# Shaping a nanobody against a ubiquinone-binding protein

The starting design was a 117-residue nanobody, modelled against a helix and a neighboring strand and loop of a ubiquinone-binding protein from Methylocystaceae. All structures and binding outcomes here come from computation, not experiment.

Target sequence: MKRFRDRRHVPYAAAEMFRLVSDVESYPKFVPLCEGMRVRRRTPLEHGIEIIVAEMQVGFKAICERYTSRVTCDSPKLEVRVEYIDGPFKRLESRWTFRDEEPNASGSKRSCVDFSIAYEFKSAALGLLMGAVFDKAFHKYADAFVERAGKVYGRAAGSLRSLS

Starting binder: EVQLVESGGGLVQTGGSLRLSCTASGSISSFRSMGWYRQVPGTQYELVAGINNEGKTAYEDSVKGRFTISRDNAKNTLYLQMNSLKPEDTGMYYCAGLHSRTMRLSWGQGTQVTVSS

Backbone model:
Amino acid sequence: MKRFRDRRHVPYAAAEMFRLVSDVESYPKFVPLCEGMRVRRRTPLEHGIEIIVAEMQVGFKAICERYTSRVTCDSPKLEVRVEYIDGPFKRLESRWTFRDEEPNASGSKRSCVDFSIAYEFKSAALGLLMGAVFDKAFHKYADAFVERAGKVYGRAAGSLRSLS
Amino acid sequence: EVQLVESGGGLVQTGGSLRLSCTASGSISSFRSMGWYRQVPGTQYELVAGINNEGKTAYEDSVKGRFTISRDNAKNTLYLQMNSLKPEDTGMYYCAGLHSRTMRLSWGQGTQVTVSS
């Protein structure tokens, strides 16, 4: 079981970052290794929760893998959870949480973005050959979303990275 | 771009052995990991064996104890020794390598292995 956590302090509101991460259909534009995304079902629930069953196409040139996940977007908690359904993993679980921080002296909106992922490949051979590719991709996820935020919201201030 | 070329496939009886070779146009030391995939007719590609640049190996359960992957940097060759072959091992076998610097995967064209009853 490999685990990775990343915490970022960003010049965007928590709701803005939640919206970016919840917009799974945009992922092929900027998410590392994401070659395609197909939303199979959207189920709005009570209390601002939406469940998305999504199939992501993951490619690195000669190999295209597909994996299906259940993405729970919890607007009241500002949390996105990913639960694995099918693909090259034995198990995969990830979580994004977003928390507003007090504005600085200039009044700029700020938030803390927490990303965590834990995963295990179905086979040791797959992990030995491909593990570094997925590990590198997951380490870049927060960077990719921060860069995307600058393009979507028009505020390019860079991220402040806590100890990692 | 480093090209990979497989050889050593063929027809063999159940219980027999084959040794597959994979040679590279450049240095195989440029790969952080290498492996052998196979496509058994009517199935998806399956990674059967892997090896990293530290010599650590791993195998799919269906081949563990029968197949041995090895890497000889001096001969610039990756090997797959296949023993106690079964008809279900029949398929096209591909060598693959993950580049250390670019993190790109290179594939060969494949070599056919056929195991008769």
């Amino acid at each position: 079981m490999k685990r990775f956590r990343d915490r970022r302090h960003v010049p965007y509101a928590a709701a803005e970052m939640f919206r970016l991460v919840s917009d799974v259909e945009s992922y092929p534009k900027f998410v590392p290794l994401c070659e395609g995304m197909r939303v199979r079902r959207r189920t709005p629930l009570e209390h601002g929760i939406e469940i998305i069953v999504a199939e992501m196409q993951v490619g690195f040139k000669a190999i295209c893998e597909r994996y299906t996940s259940r993405v729970t977007c919890d607007s009241p908690k500002l949390e996105v959870r990913v639960e694995y359904i099918d693909g090259p993993f034995k198990r995969l679980e990830s979580r994004w949480t977003f928390r507003d921080e007090e504005p600085n002296a200039s009044g700029s909106k700020r938030s803390c973005v927490d990303f965590s992922i834990a995963y295990e490949f179905k086979s040791a051979a797959l992990g030995l050959l491909m593990g570094a590719v997925f590990d590198k991709a997951f380490h870049k996820y927060a960077d990719a979303f921060v860069e995307r935020a600058g393009k979507v919201y028009g505020r390019a201030a860079g991220s402040l990275r806590s100890l990692s | 771009e480093v090209q990979l070329v497989e050889s050593g496939g063929g027809l063999v009886q159940t219980g027999g052995s084959l040794r597959l070779s994979c040679t590279a146009s450049g240095s195989i030391s440029s790969f952080r990991s290498m492996g052998w995939y196979r496509q058994v007719p009517g199935t998806q590609y399956e990674l059967v064996a892997g090896i990293n640049n530290e010599g650590k190996t791993a195998y799919e359960d269906s081949v563990k104890g029968r197949f041995t992957i090895s890497r000889d940097n001096a001969k610039n060759t990756l090997y797959l020794q296949m023993n106690s072959l079964k008809p279900e091992d029949t398929g096209m076998y591909y060598c693959a390598g993950l580049h250390s610097r670019t993190m790109r995967l290179s594939w060969g064209q494949g070599t056919q292995v056929t195991v008769s009853s």

Numbering runs sequentially along each chain, not by an antibody scheme.

The site was mostly hydrophobic. The binder's CDR1 met the target helix, with R32 against A132 and S33 both touching L129 and hydrogen bonding to its backbone. In CDR2, N52, K56 and A58 gathered around target L128, and A58 also reached A124 and A125. In CDR3, L98 touched target V133, M103 lay across A132, V133 and K136, and L105 met F60, I63 and M130.

The binder's framework took part too: Y37 bridged target I63 and L129, L47 covered A125, L126 and L129, and W107 rested on A62 and I63. Each variant was made from, and compared with, the best design at the time, called the parent sequence.

## S33→Y

Carrying S33→Y, the binder was predicted to attach much less firmly. The CDR1 serine had sat against target L129, hydrogen bonded to its backbone, whereas the tyrosine variant could not be placed reliably. A large ring probably did not fit so close to the helix. The mutation was dropped.

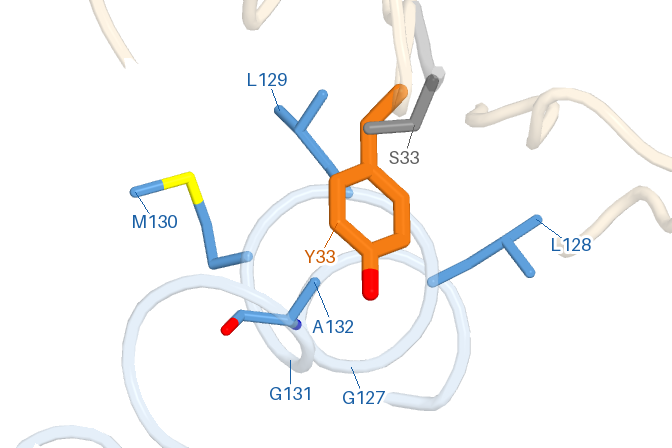
S33→Y overlaid on the parent's pose near target L128, L129 and A132, with the old side chain gray, the new one orange and target residues blue. Dashes in these pictures mark polar contacts in a single prediction; the text follows the consensus of the predictions, so the two can differ.

## I51→M + N52→L + A58→S

The I51→M + N52→L + A58→S variant lost much of its predicted affinity and was discarded. In the parent's CDR2, I51 had grazed target L128, N52 had leaned on it, and A58 had touched A124, A125 and L128. The variant had no dependable binding position. A serine hydroxyl may have suited that nonpolar patch poorly, but the three effects could not be separated.

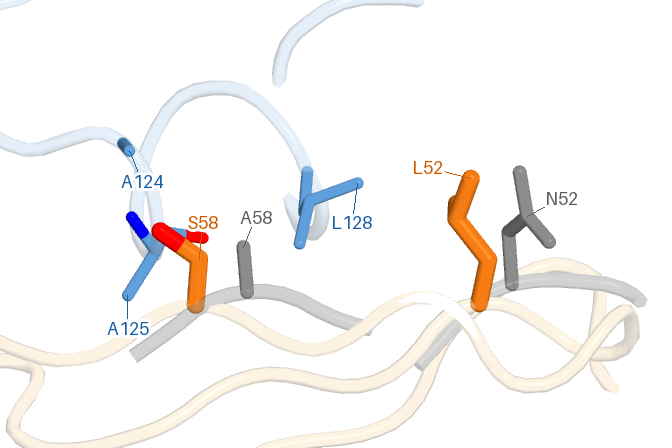
A58→S and N52→L beside target A124, A125 and L128.

## M103→Y

M103→Y probably made little difference to binding, judging by the prediction. Tyrosine at this CDR3 position touched target A132, V133 and K136, just as methionine had. The spot seemed to have room for a ring without rewarding it, and the parent sequence stood.

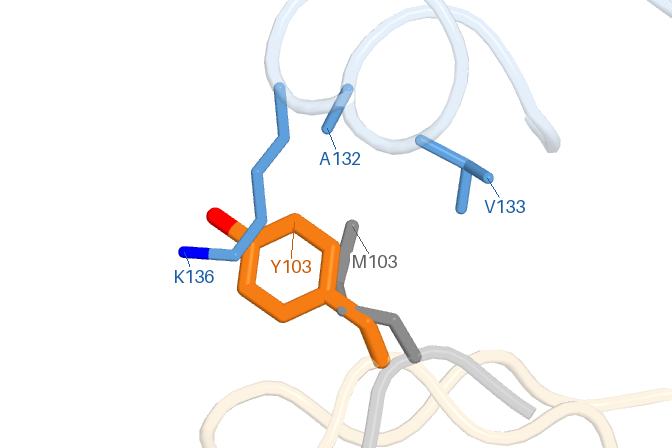
M103→Y beside target A132, V133 and K136.

## Y59→L + L98→I + M103→L

When Y59→L + L98→I + M103→L was introduced, the model showed tighter binding. In CDR3, L98 had touched only target V133, but I98 reached F60, L129, M130 and V133. L103 kept target A132 and K136 while giving up V133, and the binder's unchanged L105 lost M130. In CDR2, Y59 had brushed target A125, and L59 made no lasting contact.

Isoleucine branches nearer the backbone than leucine, and that shape may have fitted better between the target's helix and strand. No variant isolated it, however, so the gain belonged to the set. All three mutations entered the parent sequence.

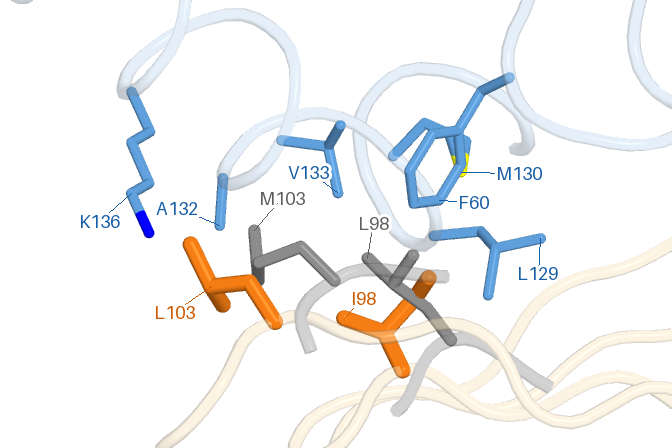
M103→L and L98→I among target F60, L129, M130, A132, V133 and K136.

## K56→L

With K56→L, computed binding stayed about where it was. Both side chains lay against target L128 from CDR2. Lysine's hydrocarbon stem may already have supplied what leucine could offer, so lysine stayed.

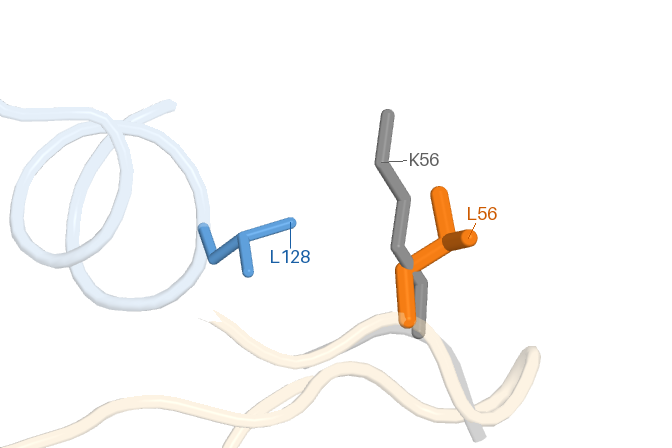
K56→L beside target L128.

## S100→Q

Carrying S100→Q, the binder was expected to attach with roughly equal firmness. Neither serine nor the longer glutamine held a contact with the target from this CDR3 position, which fitted the lack of effect. Serine was retained.

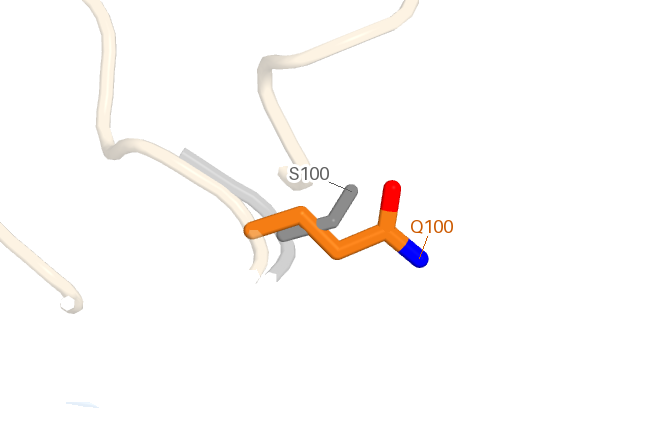
S100→Q, with no target residue near enough to be drawn.

## G35→Y + I51→V + L105→R

The G35→Y + I51→V + L105→R variant lost affinity heavily in the model, which could not settle on a complex. In the parent, G35 of CDR1 had skimmed target L129, I51 had skimmed L128, and L105 had rested on F60, K61 and I63. Tyrosine may have crowded the space left by glycine, while arginine would have brought positive charge to a largely nonpolar patch beside target K61. Either was a plausible cause, and none of the three mutations was kept.

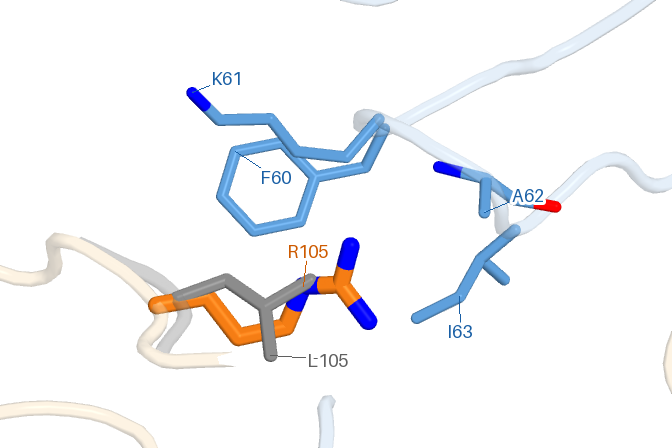
L105→R overlaid on the parent's pose near target F60, K61, A62 and I63.

## G50→D + N52→H + I98→P

G50→D + N52→H + I98→P probably impaired binding severely, according to the prediction, and no trustworthy placement emerged. The binder's G50 had lightly touched target A125 and L128 from CDR2, N52 had met L128, and I98 had spanned F60, L129, M130 and V133. Aspartate could have buried a charge, and proline could have distorted the base of CDR3, but blame could not be assigned. The parent sequence remained.

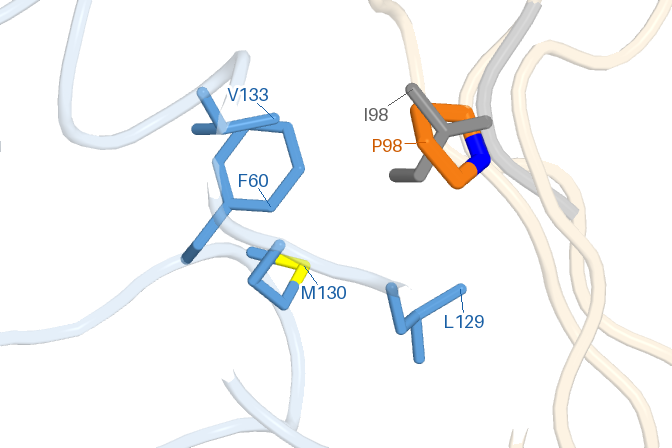
I98→P overlaid on the parent's pose near target F60, L129, M130 and V133.

## G50→W + K56→Y + A58→V

Introducing G50→W + K56→Y + A58→V gave far looser predicted binding, with no reliable docking position. All three CDR2 residues had bordered target L128, and G50 and A58 had also met A125. Enlarging them together may have pushed the binder off the helix, since even hydrophobic side chains need room. The set was abandoned.

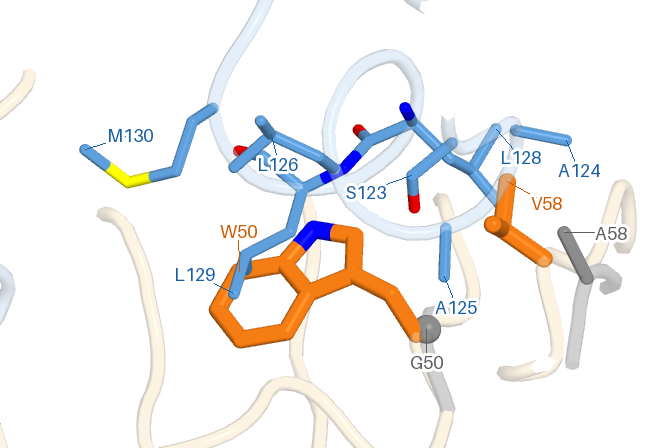
A58→V and G50→W overlaid on the parent's pose near target A124, A125, L128 and L129.

## G35→D

With G35→D, computed binding went down sharply. The binder's glycine had made only slight contact with target L129, yet this single mutation left the complex without a credible arrangement. Together with the earlier variant containing G35→Y, this suggested that glycine's value lay in the space it left. Burying a charge could have added to the cost. Glycine stayed.

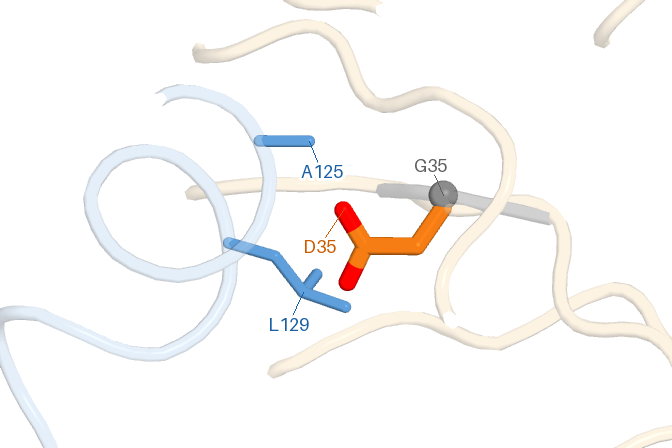
G35→D overlaid on the parent's pose near target A125 and L129.

## L103→G

Carrying L103→G, the binder was predicted to hold the target far less firmly. Leucine had covered target A132 and K136, while the glycine variant could not be positioned with confidence. Methionine, tyrosine and leucine had all been accommodated here, so a substantial side chain seemed to matter more than its exact shape. Glycine may also have loosened CDR3. Leucine was kept.

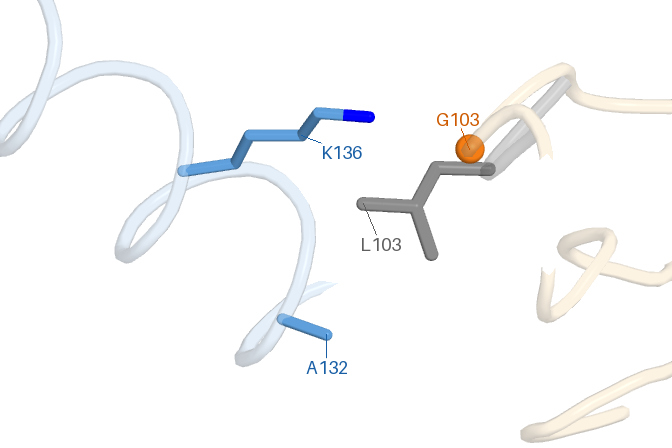
L103→G beside target A132 and K136.

## S33→Y on the updated parent

The S33→Y variant again lost much of its modelled affinity. Binder S33 had still been touching target L129 and bonding to its backbone, and tyrosine again yielded no dependable complex. The mutations adopted elsewhere had apparently made no room for it, and serine remained.

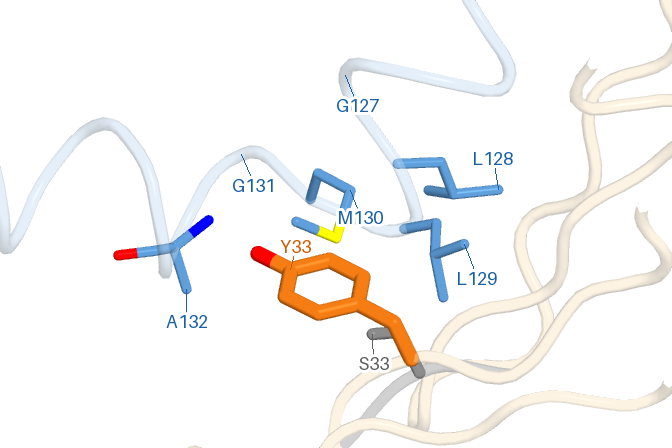
S33→Y overlaid on the parent's pose near target L128, L129 and A132.

## R104→E

R104→E probably improved binding, going by the prediction, and it joined the parent sequence. Arginine at this CDR3 position had made no steady contact, and glutamate only brushed target F60, too little to explain the gain. The charge reversal might have suited a site carrying target K61 and K136, although no salt bridge appeared.

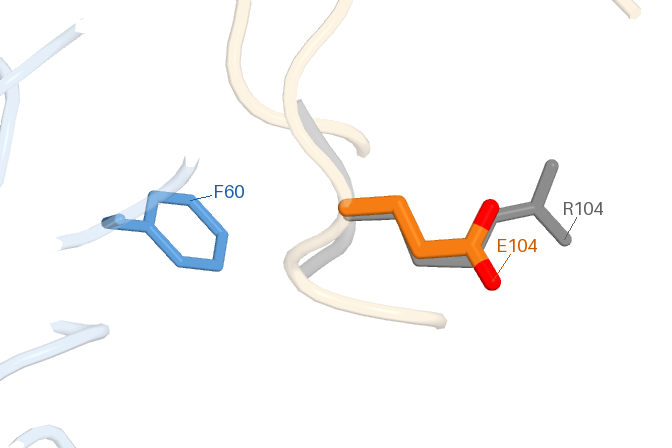
R104→E beside target F60.

## L105→V

When L105→V was introduced, modelled binding became much looser. Leucine had reached target F60, K61 and I63, but the shorter valine touched only F60. A new backbone hydrogen bond between binder T102 and target K136 did not make up the loss. Hydrophobic character alone seemed insufficient without leucine's reach, and the mutation was rejected.

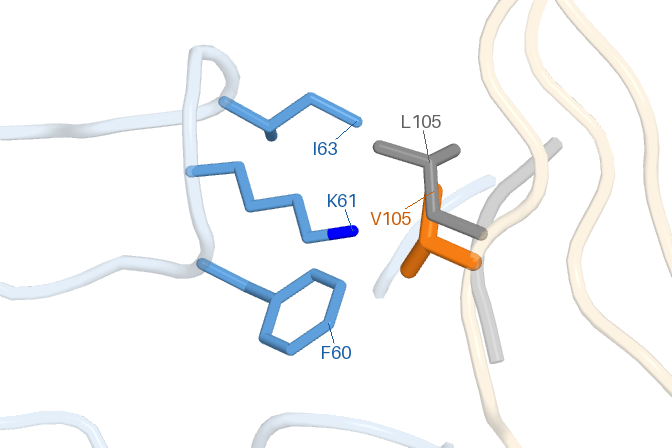
L105→V beside target F60, K61 and I63.

## S33→I + G50→I + L105→D

With S33→I + G50→I + L105→D, predicted binding fell steeply and no convincing complex formed. Isoleucine removed the hydroxyl of binder S33, next to target L129, and added bulk at G50, next to A125 and L128. Aspartate put a short, charged group where L105 had covered target F60, K61 and I63. Each concern agreed with earlier variants, but the individual shares were unknown. The parent sequence was unchanged.

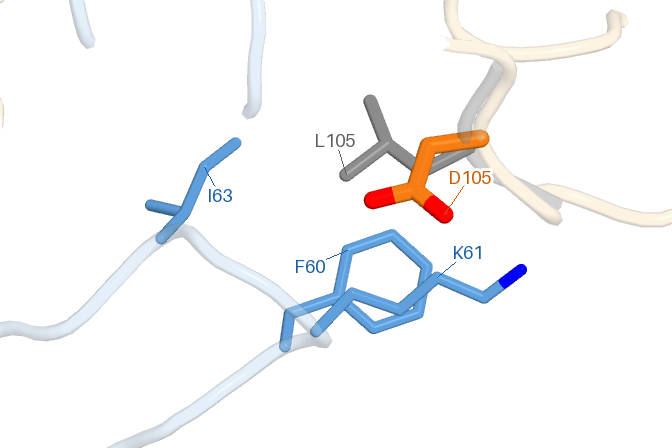
L105→D overlaid on the parent's pose near target F60, K61 and I63.

## N52→D

Carrying N52→D, the binder was expected to attach about as firmly as before. Aspartate, nearly the same shape as asparagine, kept the contact with target L128, suggesting that this CDR2 position tolerated a charge. Leucine and histidine had appeared here only alongside other mutations, so their own effects stayed unknown. Asparagine was retained.

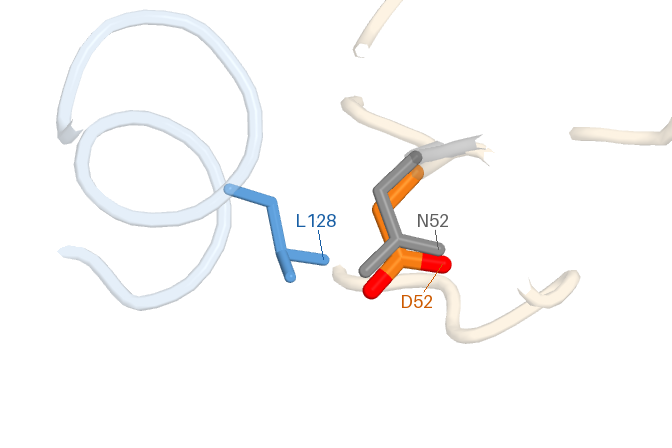
N52→D beside target L128.

## The resulting design

The best design carried Y59→L + L98→I + M103→L + R104→E. It was predicted to bind far better than the start, although its modelled interface was only moderately confident.

Final binder: EVQLVESGGGLVQTGGSLRLSCTASGSISSFRSMGWYRQVPGTQYELVAGINNEGKTALEDSVKGRFTISRDNAKNTLYLQMNSLKPEDTGMYYCAGIHSRTLELSWGQGTQVTVSS

In this model, binder I98 touched target L129, M130 and V133, and L103 touched A132, V133 and K136. The framework also placed Y45 against target A62, and E60 hydrogen bonded to target S123.

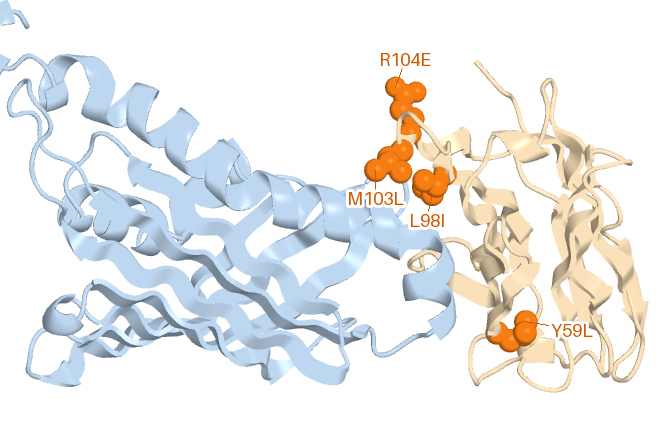
The whole final complex, with the target pale blue, the binder pale orange and side chains that differ from the start as orange spheres.

## What this target wants from a binder

The predictions favored hydrophobic coverage of two neighboring surfaces: the target helix from A124 to K136, and the stretch from F60 to I63. On the binder, that meant isoleucine at 98 (adopted as part of a set), a sizeable side chain such as leucine at 103, and leucine's full reach at 105. Framework Y37, L47 and W107 supported them, though these were never varied. Glutamate was preferred to arginine at 104.

Close to the helix, the predictions favored staying small, with serine at 33 and glycine at 35. On the weaker evidence of combined mutations, the same held for G50 and A58. Positions 52, 56 and 100 each tolerated a substitution without benefit. The changes to avoid were bulk or charge at the snug positions, stripping the side chain from 103, and shortening the one at 105.